# Shaping a nanobody against a yippee-like protein

The target is a yippee-like protein from Solanoideae, or possibly one domain of it. The site spans several strands and their neighboring loops, mixing hydrophobic, polar and charged side chains.

Target sequence: MDKSVGLRGYCCFNCRNIVADHNDIINKEFLGIHEKGRGRAFLFSHAINVVEEPPYYIIMITGPHVVSDILCAECGKNLGWKYQRSFREVNKYKEGKIVLVKYNIIKV

Starting nanobody: QVQLVESGGGLVRTGGSLRLSCAASGSIFGVRPMKWYRQAPGLQREWIATILSSGRPFYASSVEGRFTGSRENEETVYLYLNNLEPEDTAVYYCEVHPPAIGVSYWGQGTQVTVSS

Predicted starting complex, target first:
């Protein structure tokens, strides 16, 4: 049975629960500046099997945002965040999008 | 910078109960999800509970029904350990992930020892 050949996804690193589809990636080299090095995250249009925490205000290197923590629904591991609001015009395209940090996920 | 301190561990007999607490201090950035882990000698650290910012808990199947998590306030959560068995003997840790990207903060742990 070869159901995995046409299916590419990402799992929570901790418990292997499926949290994202490869086809939903907007940017493979997201978030490179603040932590040194290139693209430490994926920007996704959608994530599944996650819990969205209440939003909070934060000033990132890109400016002010309102974000929600994104946790694995099975084990609570922090996977990244969702942009709820981005106050600078250059960042508006991020609204509604989800960051999954590469360290927190594994490709399957 | 965040500091986490676990407390409430000790020696109890099989069937006993303990209340663990985790107190966060420093720049915790408001109400954060706080997680409980444990590590028995020679074993990998095991996730056992997550206390969401709302106070709603999630549990690993290994402890569900026996352990109860709760939030007192934005800095402090509890883990109630009930019907303890020798297999629950471990160092219990709490963990907080910073907002956005970063490395999680861990406490030094509190020892729980369950005797038969």
């Amino acid at each position: 049975m070869d159901k995995s050949v046409g299916l590419r996804g990402y799992c929570c690193f901790n418990c292997r629960n499926i949290v994202a589809d490869h086809n939903d990636i907007i940017n493979k080299e997201f978030l490179g500046i603040h932590e040194k090095g290139r693209g430490r995250a994926f920007l996704f249009s959608h994530a599944i099997n996650v819990v969205e925490e209440p939003p909070y205000y934060i000033i990132m290197i890109t400016g002010p945002h309102v974000v929600s923590d994104i946790l694995c629904a099975e084990c609570g591991k922090n996977l990244g965040w969702k942009y709820q609001r981005s106050f600078r015009e250059v960042n508006k395209y991020k609204e509604g999008k989800i960051v999954l940090v590469k360290y927190n996920i594994i490709k399957v | 910078q965040v500091q986490l301190v676990e407390s409430g561990g000790g020696l109890v007999r099989t069937g006993g109960s303990l209340r663990l607490s985790c107190a966060a201090s420093g720049s915790i950035f408001g109400v954060r999800p706080m997680k409980w882990y444990r590590q028995a000698p020679g074993l990998q650290r095991e996730w056992i509970a997550t206390i969401l910012s709302s106070g709603r808990p999630f549990y690993a199947s290994s402890v569900e029904g026996r352990f109860t998590g709760s939030r007192e306030n934005e800095e402090t959560v509890y883990l109630y350990l009930n019907n303890l068995e020798p297999e629950d003997t471990a160092v219990y840790y709490c963990e907080v992930h910073p907002p956005a990207i970063g490395v999680s903060y861990w406490g030094q742990g509190t020892q729980v020892t369950v005797s038969s």

All structures and outcomes here come from computation, and no affinity has been measured. Substitutions are always in the nanobody, which is numbered sequentially rather than by an antibody scheme.

## 1. I101Q

Ile101, in CDR3, has no lasting contact with the target. Which way does predicted affinity move with I101Q?

Downward, and the mutant has no reliable pose. The contacts do not explain why, though a polar amide may suit this position poorly. Ile101 stays.

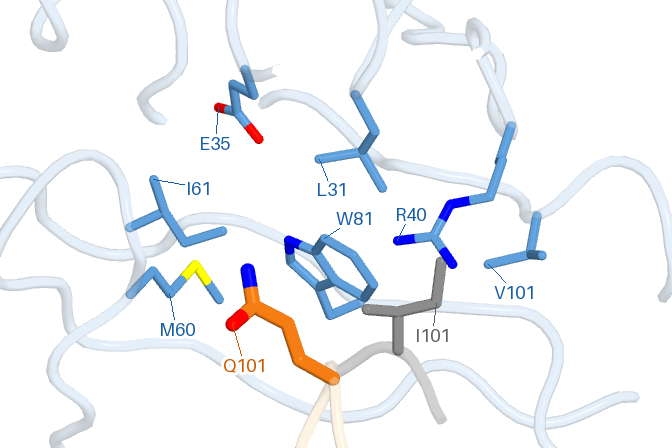
I101Q near target Met60 and Trp81, with the old side chain gray, the new one orange and target residues blue. Each close-up shows one of several predicted models, with close polar atoms joined by dashes; the text counts only contacts that most of the models share.

## 2. T50N

Thr50, in CDR2, only grazes target Gly76. Is T50N predicted to enhance binding, harm it or be neutral?

To enhance it. Asn50 hydrogen-bonds to the backbone of Gly76, probably because its amide reaches farther than threonine's hydroxyl. Nanobody Leu52 also gains contact with target Leu71, while nanobody His97 and Glu95 approach target Glu35, the latter pairing like charges. This becomes the best design so far.

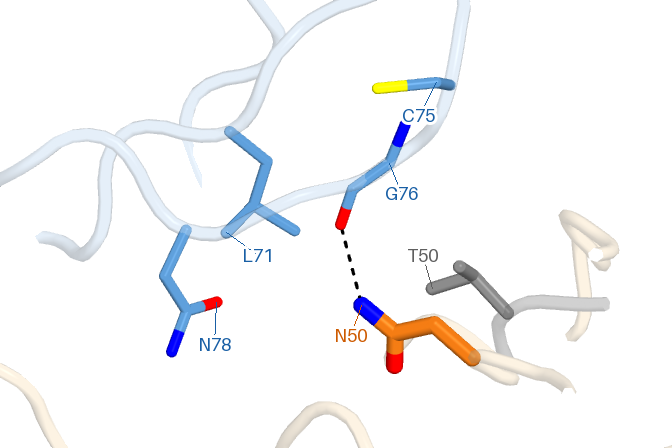
T50N beside target Leu71, Cys75, Gly76 and Asn78.

## 3. V31T and R32K

In CDR1, Val31 brushes target Pro54, while Arg32 rests on target Tyr56 and forms a salt bridge with target Asp69. Would V31T with R32K change predicted binding?

Yes, it weakens. Lys32 keeps Tyr56 but loses the bridge, Thr31 makes no steady contact, and the Glu35 contacts disappear. Lysine's shorter reach may matter, although neither substitution is isolated. Both are dropped.

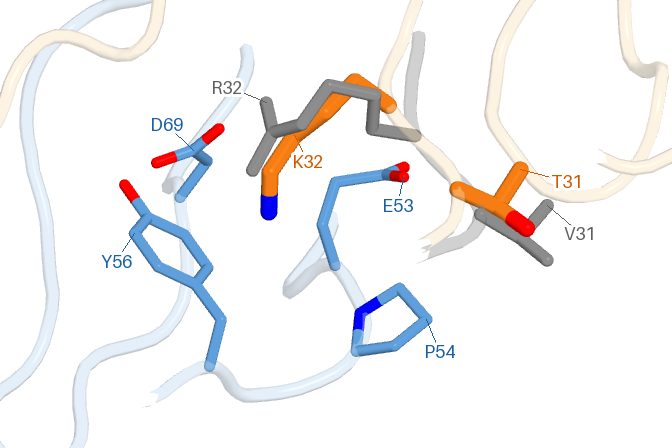
V31T and R32K with target Pro54, Tyr56 and Asp69.

## 4. N50F and R56K

In CDR2, Asn50 and Arg56 hydrogen-bond to the target backbone at Gly76 and Ala73, respectively. Is N50F with R56K likely to hurt the interaction?

Yes, badly, and no dependable pose emerges. Phenylalanine's side chain cannot hydrogen-bond, and lysine offers fewer donors than arginine, so either could loosen the hold on this loop. Neither is kept.

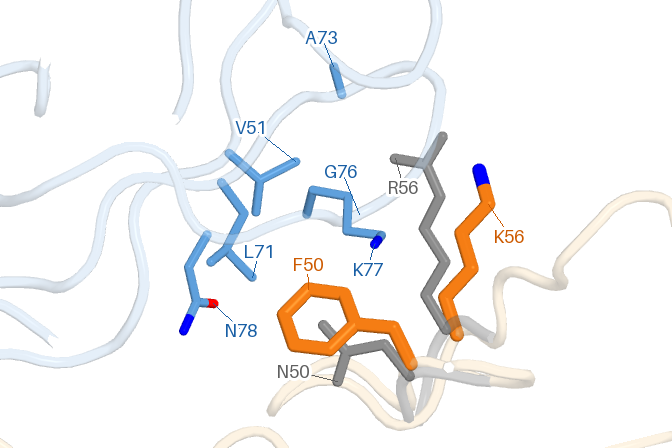
N50F and R56K laid onto the earlier design's pose, near target Ala73 and Gly76.

## 5. R32K and P99G

Arg32 meets target Tyr56 and Asp69, and CDR3's Pro99 lies against target Asp69, Asn78, Gly80 and Trp81. Where does predicted affinity go with R32K and P99G?

Far down, with no trustworthy pose. Glycine removes a packing ring and frees the backbone, possibly compounding a lost salt bridge. We discard the pair.

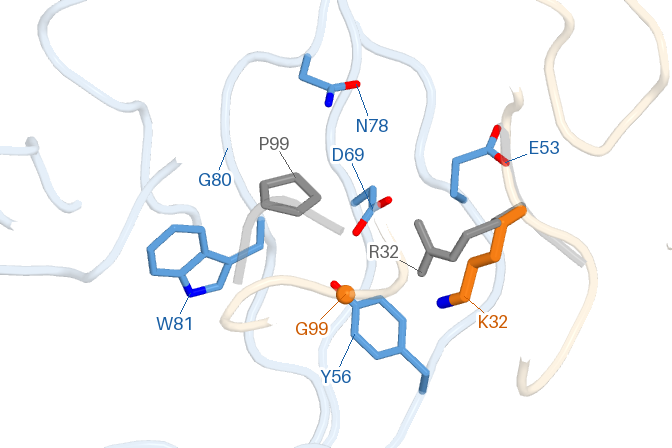
R32K and P99G overlaid on the earlier pose, with target Tyr56, Asp69 and Trp81.

## 6. S53G and P98D

CDR2's Ser53 hydrogen-bonds to target Glu53 through both backbone and side chain, and touches target Pro54. CDR3's Pro98 leans on target Tyr56. How should we classify the predicted effect of S53G with P98D?

As strongly detrimental, leaving the pose uncertain. Losing the hydroxyl or putting a charge against an aromatic ring could each be responsible. Both are rejected.

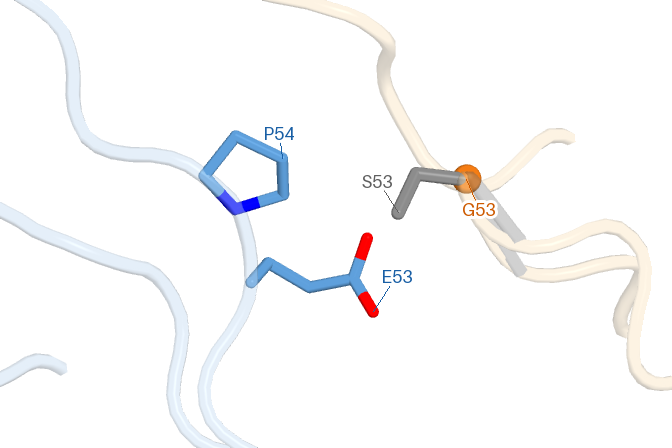
S53G placed on the earlier pose, beside target Glu53 and Pro54.

## 7. F29Y and I101L

CDR1's Phe29 sits against target Tyr56, and Ile101 now contacts target Ile58. Would F29Y with I101L bind any differently in the model?

Yes, more strongly. Tyr29 and Leu101 keep the same partners, while the Glu35 contacts and Pro99's contact with target Asn78 vanish. Relief of the Glu95–Glu35 repulsion might help, but the contacts give no clear explanation. Both substitutions carry forward.

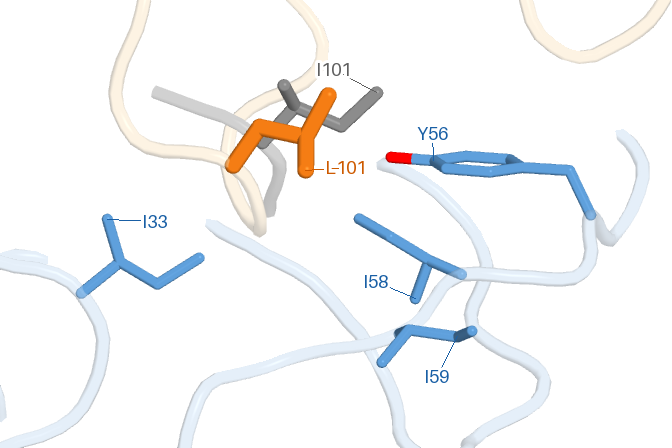
I101L near target Tyr56, Ile58 and Ile59.

## 8. H97Y and A100P

In CDR3, His97 makes a backbone hydrogen bond to target Asn78, and Ala100 touches target Met60 and Trp81. Are H97Y and A100P expected to hurt?

No, they should help. Tyr97 packs against Asn78 in place of the hydrogen bond. Pro100 keeps alanine's partners and adds target Ile58, which Tyr29 now reaches too. Proline plausibly fills this hydrophobic patch and stiffens the loop, though the credit cannot be divided. This is now the best design so far.

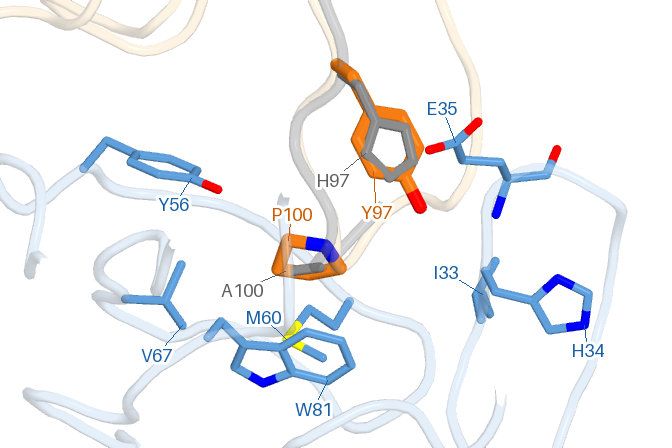
H97Y and A100P with target Tyr56, Met60 and Trp81.

## 9. Y97H and P100S

Tyr97 rests on target Asn78, and Pro100 covers target Ile58, Met60 and Trp81. In which direction do Y97H and P100S move computed affinity?

Sharply downward, and the model finds no convincing pose. A small polar serine probably suits that patch poorly, and the return to histidine may add to the cost. Tyr97 and Pro100 remain.

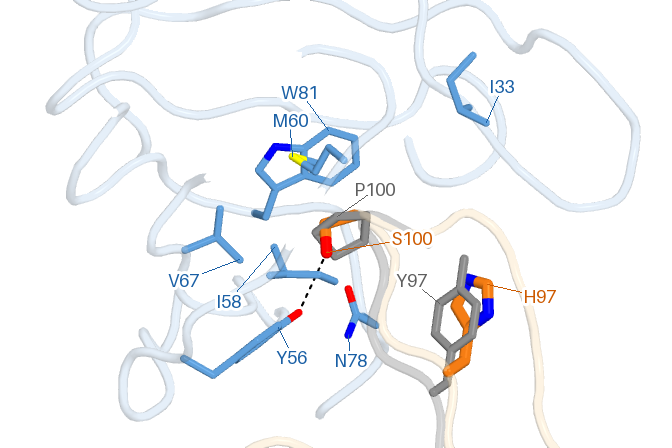
Y97H and P100S near target Ile58, Met60, Asn78 and Trp81.

## 10. P57T

Pro57, in CDR2, makes no sustained target contact. Is P57T enhancing, neutral or detrimental in the prediction?

About neutral. Thr57 also stays clear of the target, which presumably explains the tolerance. We keep Pro57.

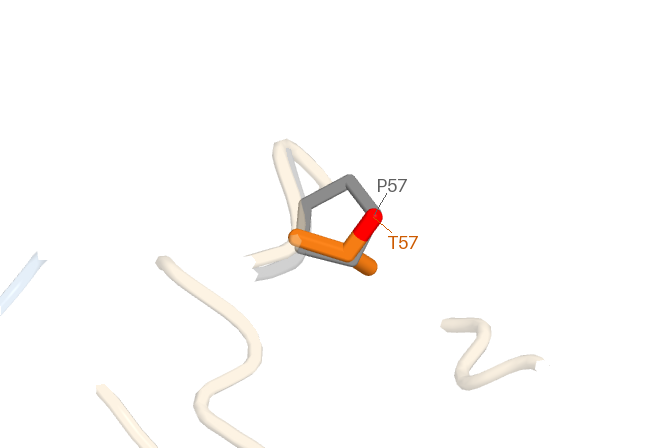
P57T, with no target residue close enough to draw.

## 11. N50T and Y97H

Asn50 bonds to the backbone of target Gly76, and Tyr97 lies against target Asn78. Would restoring the starting residues, through N50T and Y97H, alter predicted binding?

Yes, it becomes much weaker. His97 still contacts Asn78, but Thr50 merely skims target Leu71 and Gly76. The missing hydrogen bond is a likely cause, consistent with T50N alone, though histidine may contribute. Neither reversal is kept.

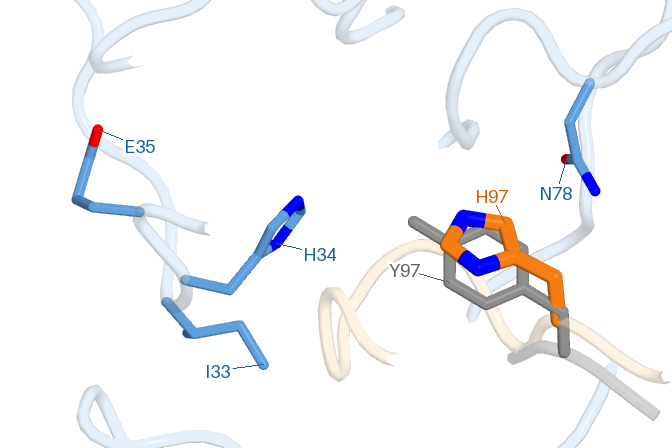
Y97H with target His34, Glu35 and Asn78.

## 12. I28P and P98I

CDR1's Ile28 has no steady partner, and Pro98 now only brushes target Tyr56. Is I28P with P98I likely to harm the interaction?

No, it is predicted to help. Pro28 lightly touches target Tyr57, and Ile98 grazes target Tyr56 and Ile58. Such faint contacts explain little, though a stiffer CDR1 or extra hydrophobic surface could contribute. This mutant becomes the best design so far.

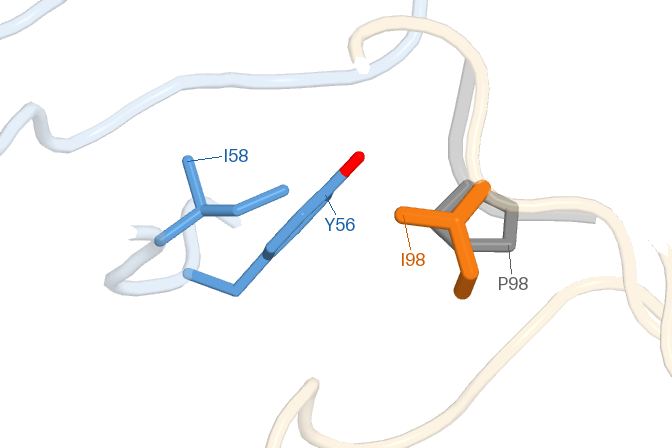
P98I beside target Tyr56 and Ile58.

## 13. P33D and L101H

CDR1's Pro33 sits against target Glu53, and Leu101 against target Ile58. Which way do P33D and L101H shift expected affinity?

Steeply down, without a credible pose. Aspartate could repel Glu53, while histidine, like glutamine earlier, brings polarity to position 101. We drop both.

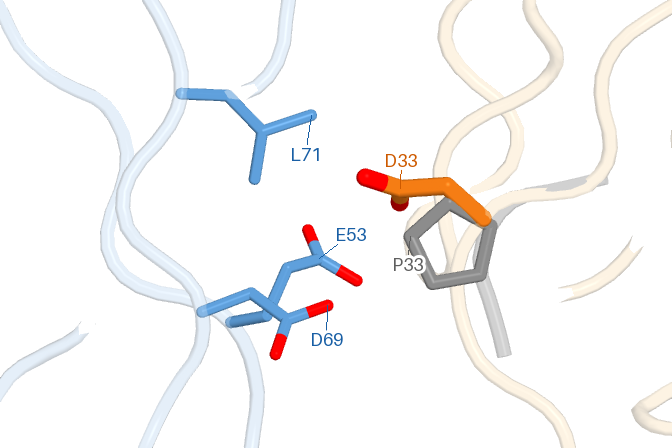
P33D superimposed on the earlier pose, near target Glu53, Asp69 and Leu71.

## 14. R32A and P99Q

Arg32 engages target Tyr56 and Asp69, while Pro99 contacts target Asp69, Asn78 and Trp81. What is the predicted effect of R32A with P99Q?

Severely detrimental. Ala32 loses both partners, and Tyr97 leaves Asn78. Gln99 hydrogen-bonds to target Asn78 and Asn104 and packs against target Asn78, Trp81 and Val101. These gains apparently cannot make up for losing the arginine and proline together. The pair is discarded.

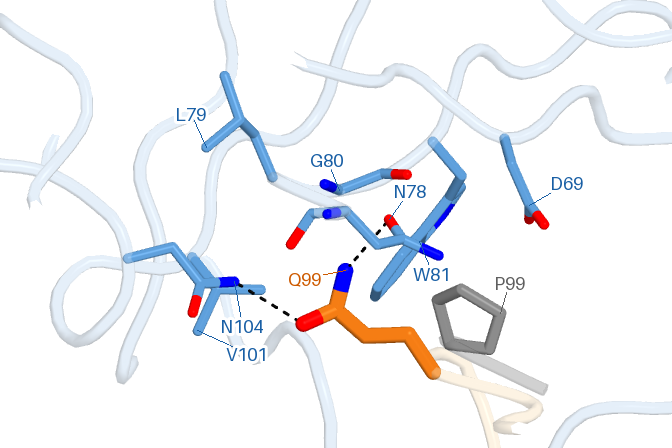
P99Q among target Asn78, Trp81, Val101 and Asn104.

## 15. S53D and P99I

Ser53 hydrogen-bonds to target Glu53, and Pro99 nestles against target Asp69, Asn78 and Trp81. Would S53D with P99I change modelled binding?

Yes, it weakens greatly, and the pose is unresolved. Aspartate puts a negative charge beside Glu53, and isoleucine may not fit where proline's compact ring does. Neither carries forward.

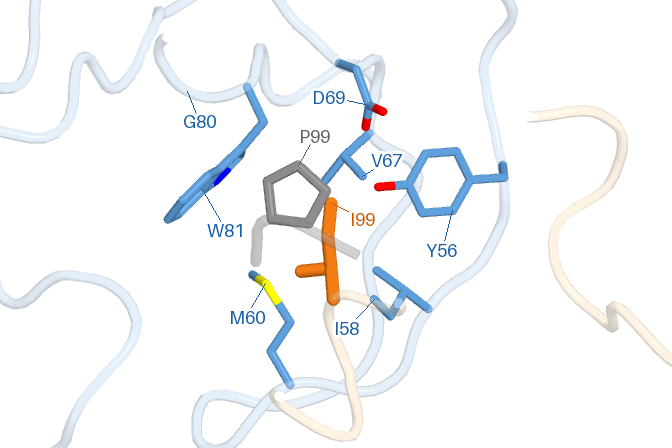
P99I set onto the earlier pose, near target Asp69, Gly80 and Trp81.

## 16. P57T and L101I

Pro57 stays clear of the target, while Leu101 contacts target Ile58. Are P57T and L101I likely to hurt?

No, predicted binding stays about the same. Thr57 finds no partner, and Ile101 keeps the Ile58 contact. Since P57T alone is neutral, either branched hydrophobe seems to serve at 101. The best design so far stands.

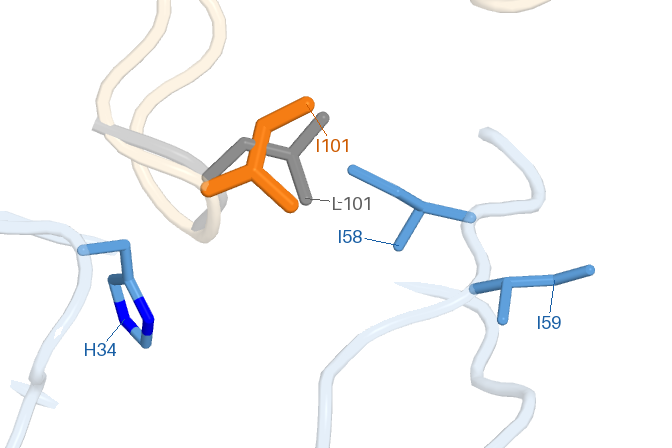
L101I with target His34, Ile58 and Ile59.

## What this target wants

The best design overall comes from mutant 12 and carries I28P, F29Y, T50N, H97Y, P98I, A100P and I101L. It is predicted to bind far better than the start, with a confidently modelled interface.

Final nanobody: QVQLVESGGGLVRTGGSLRLSCAASGSPYGVRPMKWYRQAPGLQREWIANILSSGRPFYASSVEGRFTGSRENEETVYLYLNNLEPEDTAVYYCEVYIPPLGVSYWGQGTQVTVSS

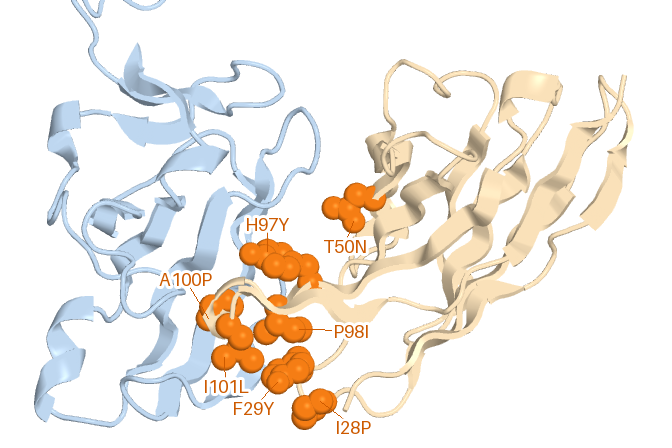
The whole final complex, with the target pale blue, the nanobody pale orange and side chains that differ from the start as orange spheres.

The predictions favor covering the target's Tyr56, Ile58, Met60 and Trp81 with rings and hydrophobic side chains: tyrosine at nanobody position 29, prolines at 99 and 100, and leucine or isoleucine at 101. Tyr97 adds packing against target Asn78.

They also favor well-placed polar partners: Arg32 for target Asp69, Ser53 for target Glu53, and Asn50 and Arg56 for the target backbone at Gly76 and Ala73. Nanobody Trp47 and Phe58, never varied, rest against that same loop.

The predictions argue against acids at 33 or 53 beside target Glu53, polar side chains at 100 or 101, and replacing Arg32 or Pro99. Most of this evidence comes from paired substitutions, so the support is firmest for Asn50 and for avoiding glutamine at 101, each tested alone.